# Substitutions in an antibody Fv against uracil-DNA glycosylase

The starting design was an antibody Fv of 226 residues, made of heavy and light variable domains. It could not be placed reliably on its target, a uracil-DNA glycosylase sequence from Pseudomonadota that may represent a single domain. All structures and binding outcomes here were predicted by computation, and none was measured.

Target sequence: MRLIAELRRCPTCQRWAGSRRIGDDGHQVELDPAQPRGNCTEGPWHGSSRGPRNACGQWLKWECIAPPVTDDCSAPPKA

Starting design: VH: QVQLVQSGAEVKKPGASVKVSCKAFGYTDDDYFIHWVRQAPGQGLEWVGWISVYDGKTNYAQKFQGRVTMTRDTSISTAYMELSRLRSDDTAVYYCARFDDELQAIDIWGQGTMVTVSS VL: DIQMTQSPSSVSASVGDRVTIACRASESVDNRLNWYQQRPGKAPQLLIYAASRLQSGVPSRFSGSGSGTDFTLTINSLQPEDFATYYCQQAYFGPFTFGGGTKLEIK

Here is the predicted structure of the unmutated complex.
């Protein structure tokens, strides 16, 4: 599943701890279809499993979305 | 069209427990939260907590921690709130409500369940 | 917890009047401020979300404004069906606290 990177959802948020990778142009987030959910690490939903349809009021753009903050965004997703 | 329907009014004695049900009708994912909000007679709205329908995790207002338990049964699309060690100031209408993640607001309210605690 | 203070606690007005209700948060809630209407004997209903966005089906005489800590709900040209209690709620950080309510009575 792919999300537009500017879409303010949990998988585009820096604070989301699920399995993801950045798409080829840096503007899409690809989710692992076997593990589409992960925890949001801060905010009112902290500790809950969050998926691609969920949003968070304390959304912070993921550092791998263009322009990337780091060059190692091809690394495997965090567990 | 999503709709929340709650169980009927309850009369309880102090020290007892009450369990209110909230059944969702219409198609929904399991990716939403049910909030519980109460209103004592003539008073304002008071947030009790939420339960995640997906994973059953809960968050309770500190005032209710230790006395409230929220659960859900996804097979029948029903959430529950149980409040124990009731006292007369727990007399209120108890609402379940769906929090819409897109709006970041409660968009659907149940009809409310009156819980009366008297000796 | 973020405290929400509404004022006035009640207001009396005539059909056709413009009514303004205030809500103040004890700390910034950005635009995560919602308004609900509760008619006597009924569950609350969403009027406004994100401080200023009207929920589907809400008449355009309702409007919301503000950001941060200070918010207002305005009803232009008050109608008989607007006789209700109005609540603000912050949805920025849990617990999602409500204001104390403003009861709108028609003269």
């Amino acid at each position: 599943m792919r999300l537009i990177a500017e879409l303010r959802r949990c998988p585009t948020c820096q604070r989301w701890a699920g399995s993801r990778r950045i798409g080829d142009d840096g503007h899409q987030v690809e989710l692992d279809p076997a593990q589409p959910r992960g925890n949001c690490t801060e905010g009112p939903w902290h500790g809950s499993s969050r998926g691609p349809r969920n949003a968070c009021g304390q959304w912070l753009k993921w550092e791998c979305i263009a322009p990337p903050v780091t060059d190692d965004c091809s690394a495997p997703p965090k567990a | 069209q999503v709709q929340l329907v709650q169980s009927g009014a309850e009369v309880k004695k102090p020290g007892a427990s009450v369990k209110v049900s909230c059944k969702a009708f219409g198609y929904t994912d399991d990716d939403y939260f049910i909030h519980w909000v109460r209103q004592a007679p003539g008073q304002g709205l008071e947030w009790v907590g939420w339960i995640s329908v997906y994973d059953g995790k809960t968050n309770y207002a500190q005032k209710f921690q230790g006395r409230v338990t929220m659960t859900r049964d996804t097979s029948i699309s029903t959430a529950y709130m149980e409040l124990s060690r009731l006292r007369s100031d727990d007399t209120a209408v108890y609402y379940c409500a769906r929090f819409d993640d897109e709006l970041q607001a409660i968009d659907i309210w149940g009809q409310g369940t009156m819980v009366t605690v008297s000796s | 917890d973020i405290q929400m203070t509404q004022s006035p606690s009640s207001v009396s007005a005539s059909v056709g009047d413009r009514v303004t209700i205030a809500c103040r948060a004890s700390e910034s809630v950005d635009n995560r401020l919602n308004w609900y209407q509760q008619r006597p004997g009924k569950a609350p209903q969403l009027l406004i979300y994100a401080a200023s966005r009207l929920q589907s089906g809400v008449p355009s005489r309702f409007s919301g404004s503000g950001s941060g800590t200070d918010f207002t709900l305005t009803i232009n040209s008050l109608q008989p069906e607007d006789f209700a209690t109005y609540y603000c709620q912050q949805a920025y950080f849990g617990p999602f606290t409500f204001g104390g309510g403003t009861k709108l009575e028609i003269k």

Residues are numbered sequentially along each chain, without an antibody numbering scheme. The starting design served as the first running best.

## Round 1: heavy Y to V at position 54

In simulations of the complex, the heavy V54 variant was predicted to bind less favorably than the running best. Valine replaced a broad aromatic ring in CDR-H2 with a short, branched side chain. Neither design had a dependable placement, so contacts could not explain the loss.

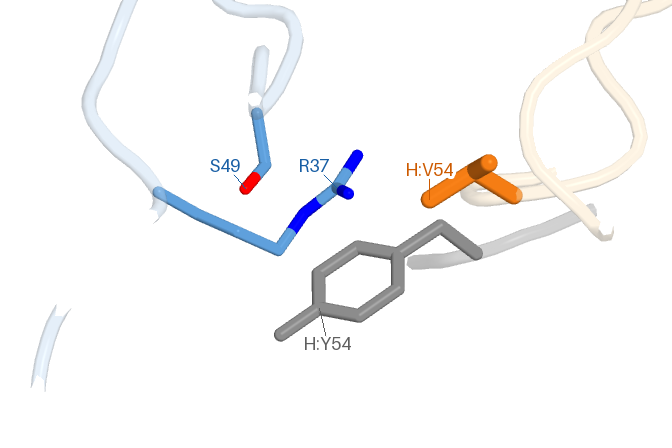
Heavy Y (gray) to V (orange) at position 54, with target R37 and S49 in blue. Throughout, dashed lines are the polar contacts of just the one model drawn; some don't hold up in repeat predictions, and the text doesn't count them.

## Round 2: light D to N at position 30

Predicted engagement of the target by the light N30 variant waned. The substitution removed a negative charge from CDR-L1 while preserving shape. That charge may suit an arginine-rich target, but both placements were too uncertain to identify a partner.

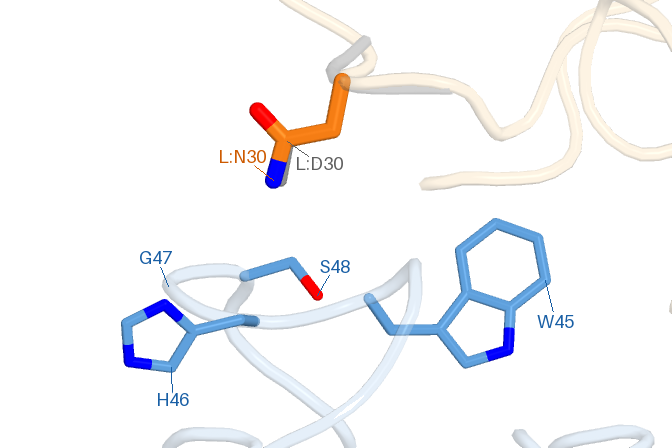
Light D to N at position 30, the old binder overlaid on the new pose, with target W45, H46, G47 and S48.

## Round 3: light R to I at position 32

Against the running best, the light I32 variant won on predicted affinity. The Fv now settled into a credible pose, with this CDR-L1 isoleucine resting against target G57. Glycine leaves its backbone exposed, which probably suited a compact nonpolar neighbor better than a long, charged one. The substitution was carried forward.

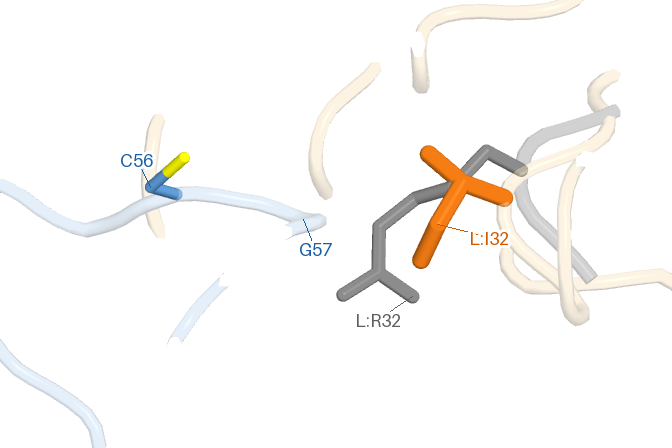
Light R to I at position 32, with target C56 and G57.

## Round 4: light G to T at position 94

The bottom line on light T94 was improved predicted binding. In CDR-L3, glycine had only grazed target P44, whereas threonine packed against it, plausibly filling space beside the proline ring. Light F93 also gained packing on target G43 and P44, while heavy W50 lost its packing on target S48, as did light Y92 on target G57. The substitution was kept.

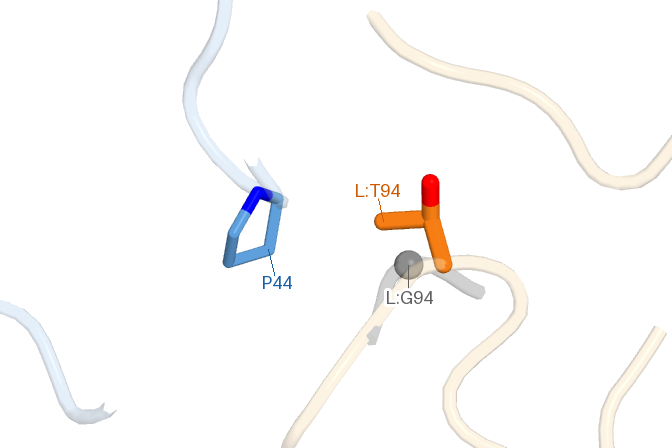
Light G to T at position 94, with target P44.

## Round 5: heavy D to E at position 31 and heavy F to W at position 99

Assessed computationally, this variant performed about like the running best. Heavy D31 in CDR-H1 had formed a salt bridge with target R37 and a hydrogen bond to target N54. The longer glutamate paired with both target R37 and R53 and made a backbone hydrogen bond to target N54. In CDR-H3, either aromatic ring lay against target W45. The added salt bridge brought no evident net benefit, and the pair was not kept.

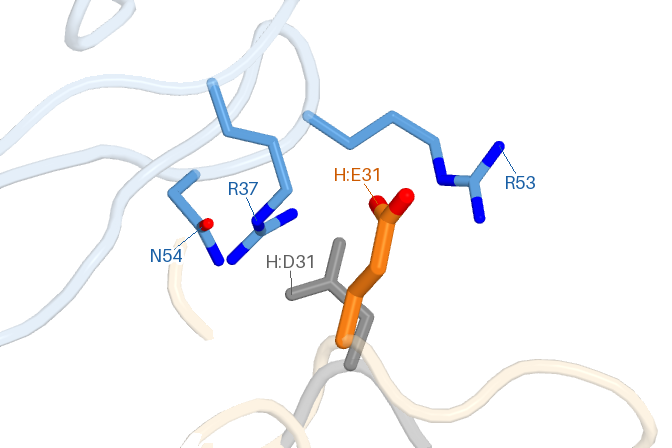
Heavy D to E at position 31, with target R37, R53 and N54.

## Round 6: heavy Q to F at position 104

In the heavy F104 variant, the modelled association with the target was weaker than in the running best. The CDR-H3 glutamine had packed against target C56 and G57 and hydrogen-bonded to the latter's backbone. Phenylalanine extended the packing to target A55 but could not supply that bond, which apparently mattered more.

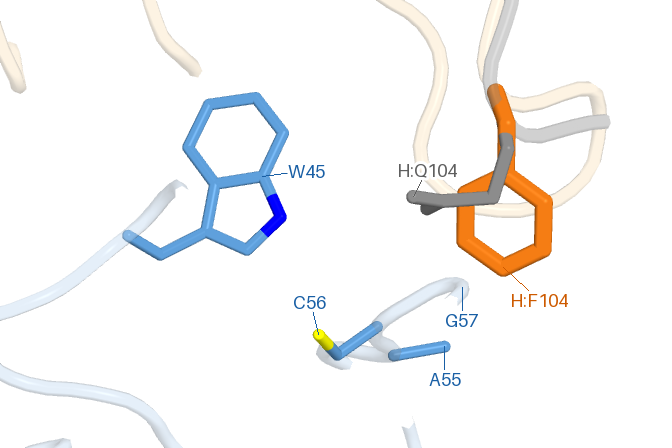
Heavy Q to F at position 104, with target W45, A55, C56 and G57.

## Round 7: heavy D to Y at position 55

In simulations, the heavy Y55 variant was predicted to bind far less favorably than the running best. The CDR-H2 aspartate had sat against target S49, a strand residue, and hydrogen-bonded to its backbone. With tyrosine, the Fv could no longer be placed reliably. The bulky ring probably could not reproduce that close polar fit.

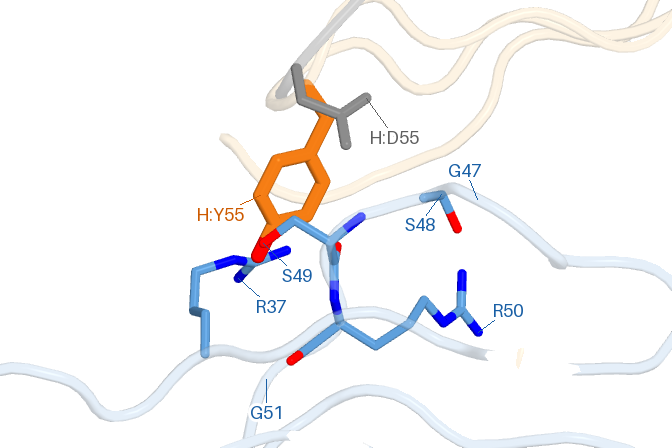
Heavy D to Y at position 55, the variant overlaid on the earlier pose, with target R37 and G47 through G51.

## Round 8: heavy D to Y at position 29 and light F to M at position 93

Predicted engagement of the target by this variant intensified. Heavy D29 in CDR-H1 had formed a salt bridge with target R53, whereas tyrosine found no lasting partner. Light F93 in CDR-L3 had packed against target G43 and P44, whereas methionine only brushed target P44 and Q58. Heavy D31 also lost its hydrogen bond to target N54.

These losses did not explain the gain, and neither substitution could be credited alone. Both were carried forward.

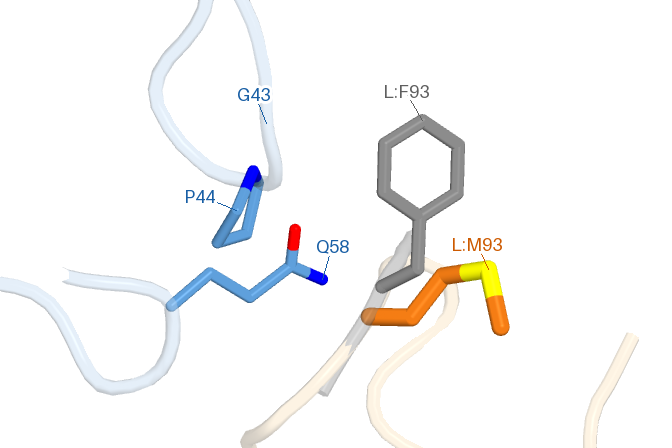
Light F to M at position 93, with target G43, P44 and Q58.

## Round 9: light M to D at position 93

Against the running best, the light D93 variant roughly tied on predicted affinity. Like methionine, aspartate only skimmed target P44 and Q58, and it added a faint contact with target G43. Such loose contact may explain why a charge was tolerated. Methionine stayed.

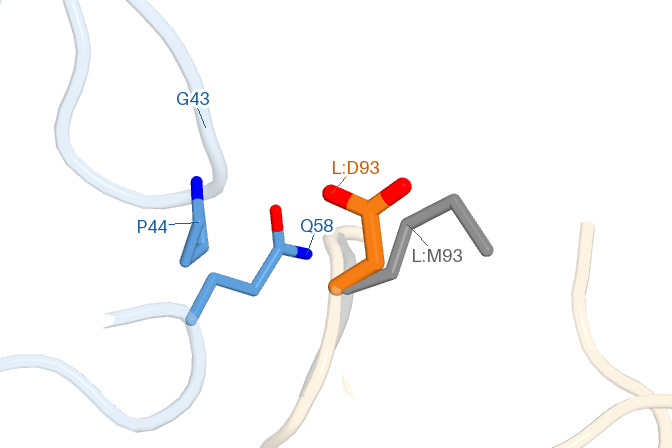
Light M to D at position 93, with target G43, P44 and Q58.

## Round 10: light F to E at position 96

For light E96, the bottom line was much poorer predicted binding. The CDR-L3 phenylalanine had covered target P44 and W45, while glutamate scarcely reached the tryptophan. Heavy D101 also lost its hydrogen bond to the backbone of target A55. Putting a carboxylate beside these largely nonpolar rings probably sacrificed both packing and the charge's access to water.

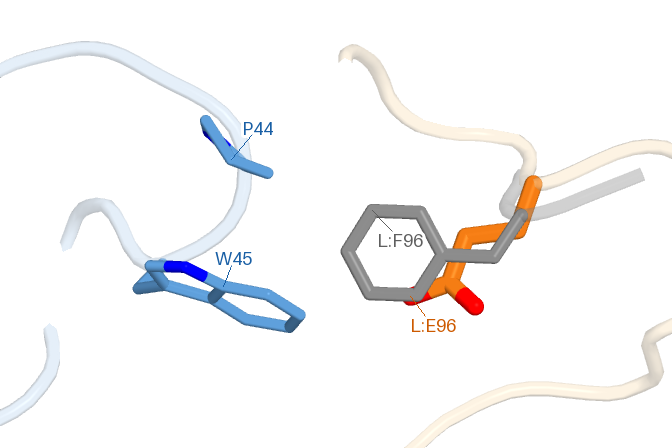
Light F to E at position 96, with target P44 and W45.

## Round 11: heavy N to V at position 59

When assessed, the heavy V59 variant was predicted to underperform the running best. The CDR-H2 asparagine had lightly touched target P44, and valine made no consistent contact, although light M93 gained packing on target G43 and P44. These small changes did not account for the loss.

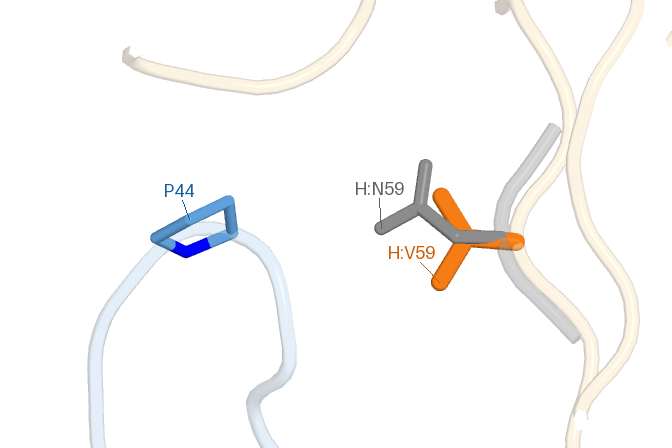
Heavy N to V at position 59, with target P44.

## Round 12: heavy H to M at position 35

In the heavy M35 variant, the computed hold on the target was weaker than in the running best. Both side chains packed against target W45 from CDR-H1, so the contacts did not distinguish them. The rigid histidine ring may have supported the tryptophan better than flexible methionine.

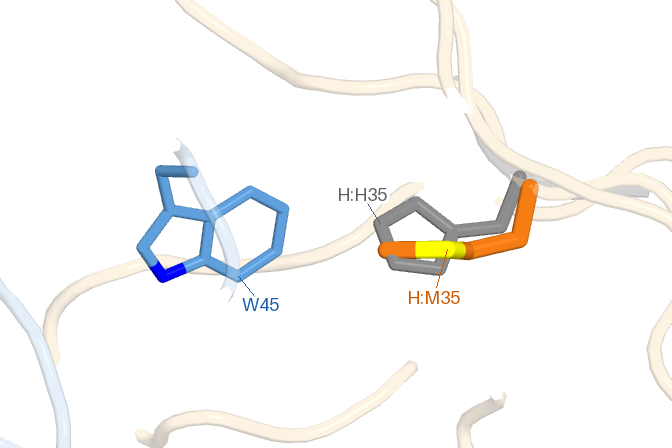
Heavy H to M at position 35, with target W45.

## Round 13: heavy D to S at position 31 and heavy F to I at position 99

In the simulated complex, this variant was predicted to bind far less favorably than the running best. Serine lost the salt bridge to target R37 and found no stable replacement. Isoleucine still met target W45, but the pose shifted. Heavy H35 and W50 lost their packing on target W45, as did heavy F33 on target R50.

New contacts, from heavy K57 to target H46 and from heavy D101 to target S49 and N54, evidently did not compensate. The missing charge, the missing ring or both could have been responsible.

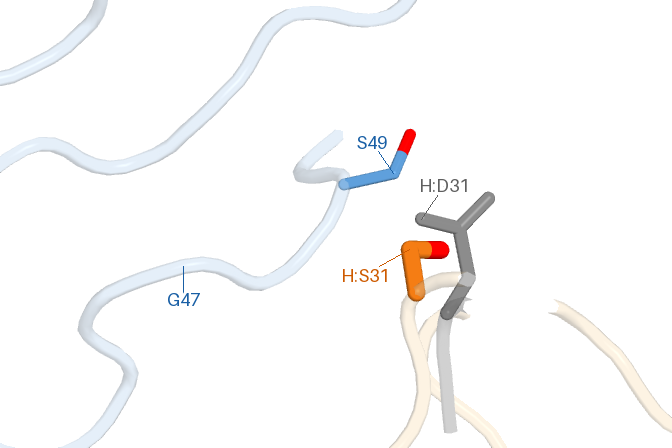
Heavy D to S at position 31, the old binder overlaid on the new pose, with target G47 and S49.

## Round 14: light Y to L at position 92

Predicted engagement by the light L92 variant persisted essentially unchanged. Both CDR-L3 residues packed against target Q58 and made a backbone hydrogen bond to it, suggesting that an aromatic ring was not required. Tyrosine was retained.

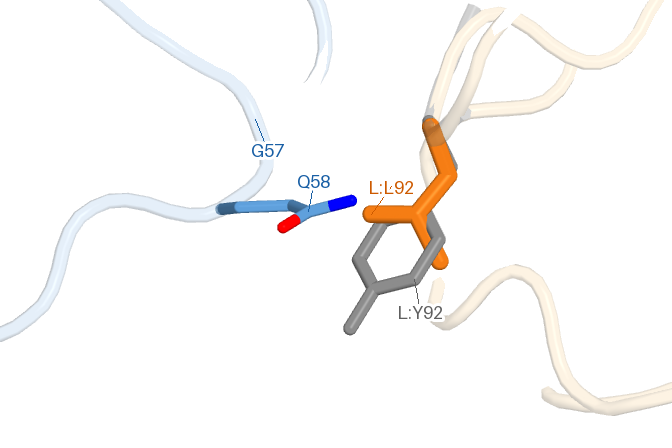
Light Y to L at position 92, with target G57 and Q58.

## Round 15: light Y to N at position 92

Against the running best, the light N92 variant lost on predicted affinity. The backbone hydrogen bond to target Q58 survived, but the packing did not. Taken with the leucine result, this suggested a need for more nonpolar surface than asparagine offered.

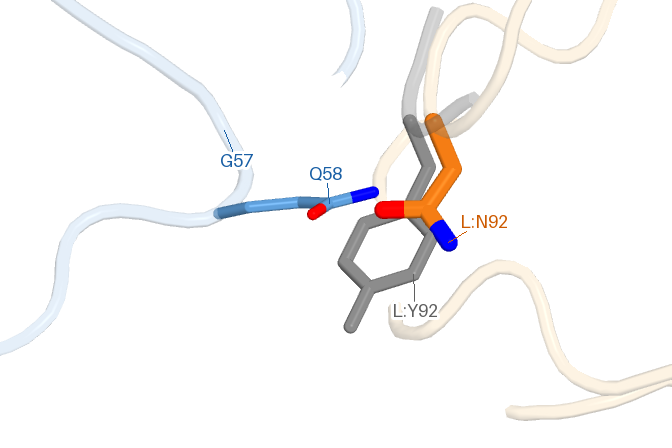
Light Y to N at position 92, with target G57 and Q58.

## Round 16: light I to L at position 32

The bottom line on light L32 was that predicted binding was largely unaffected. Leucine lay against target G57 as isoleucine had, and light M93 gained packing on target G43 and P44. Nonpolar character seemed to matter more than branching. Isoleucine stayed.

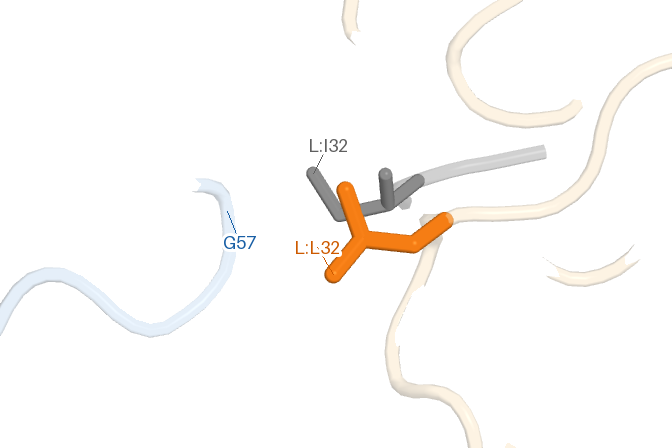
Light I to L at position 32, with target G57.

## Round 17: heavy F to Y at position 99 and heavy D to E at position 101

On assessment, this CDR-H3 variant was predicted to fall far short of the running best. Tyrosine preserved the packing on target W45. Glutamate kept the salt bridge to target R50, the contacts with target N54 and the hydrogen bond to the backbone of target A55, but no longer packed against that alanine. Heavy D31 regained a hydrogen bond to target N54.

The contacts did not explain so large a drop. The added hydroxyl or the longer acid may have strained the fit, but neither was tested alone.

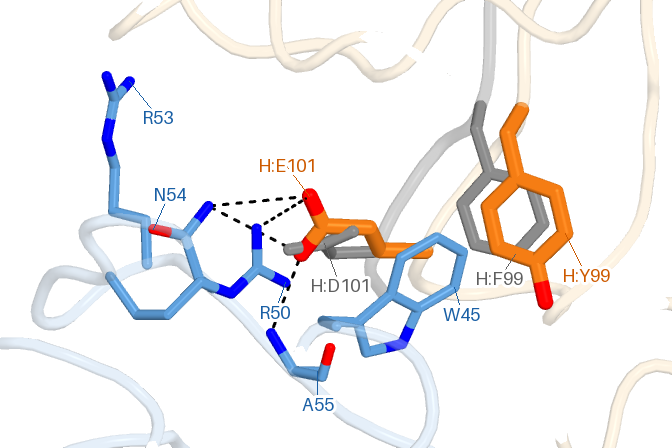
Heavy F to Y at position 99 and D to E at position 101, with target W45, R50, R53, N54 and A55.

## The overall best design

The round 8 variant finished best. It carried light R to I at position 32, light G to T at position 94, light F to M at position 93 and heavy D to Y at position 29. Its predicted binding was far better than that of the start, with moderate confidence in the interface.

Final design: VH: QVQLVQSGAEVKKPGASVKVSCKAFGYTYDDYFIHWVRQAPGQGLEWVGWISVYDGKTNYAQKFQGRVTMTRDTSISTAYMELSRLRSDDTAVYYCARFDDELQAIDIWGQGTMVTVSS VL: DIQMTQSPSSVSASVGDRVTIACRASESVDNILNWYQQRPGKAPQLLIYAASRLQSGVPSRFSGSGSGTDFTLTINSLQPEDFATYYCQQAYMTPFTFGGGTKLEIK

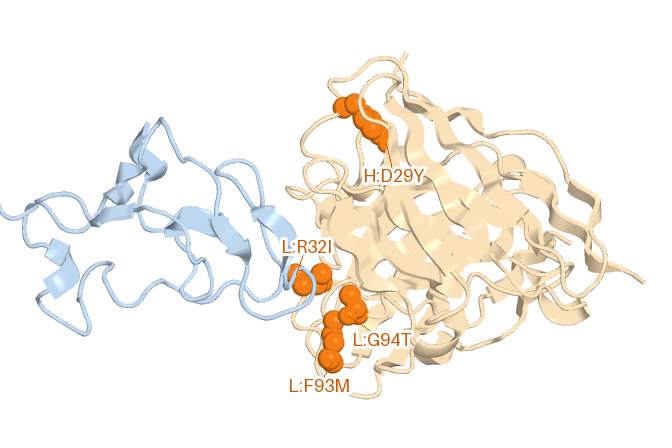
The final complex, with the target pale blue, the binder pale orange and side chains that differ from the start as orange spheres.

## What this target wants from a binder

The predictions favored a ring-rich pocket around target P44 and W45, built from heavy F33, H35, W50 and F99 and light F96, with light T94 against the proline. At target G57 and Q58, they favored nonpolar packing: isoleucine or leucine at light position 32, and tyrosine or leucine at light position 92.

Around this core, the favored design paired heavy D31, D101 and E102 with target R37, R50 and R9, respectively, although no round isolated those salt bridges. Heavy D55 and Q104 supplied hydrogen bonds to the target backbone, while heavy Y54 and K57 lay along the strand spanning target G47 to S49. Light position 93 accepted methionine or aspartate.

The predictions disfavored aromatic replacements at heavy positions 55 and 104, valine at heavy positions 54 and 59, and methionine at heavy position 35. In the light chain, they disfavored R32, G94, E96 and asparagine at position 30 or 92. Heavy S31 with I99, and heavy Y99 with E101, were pairs to avoid. Overall, they favored keeping the aromatic pocket and the backbone hydrogen bonds intact, and extra contacts alone did not reliably improve predicted binding.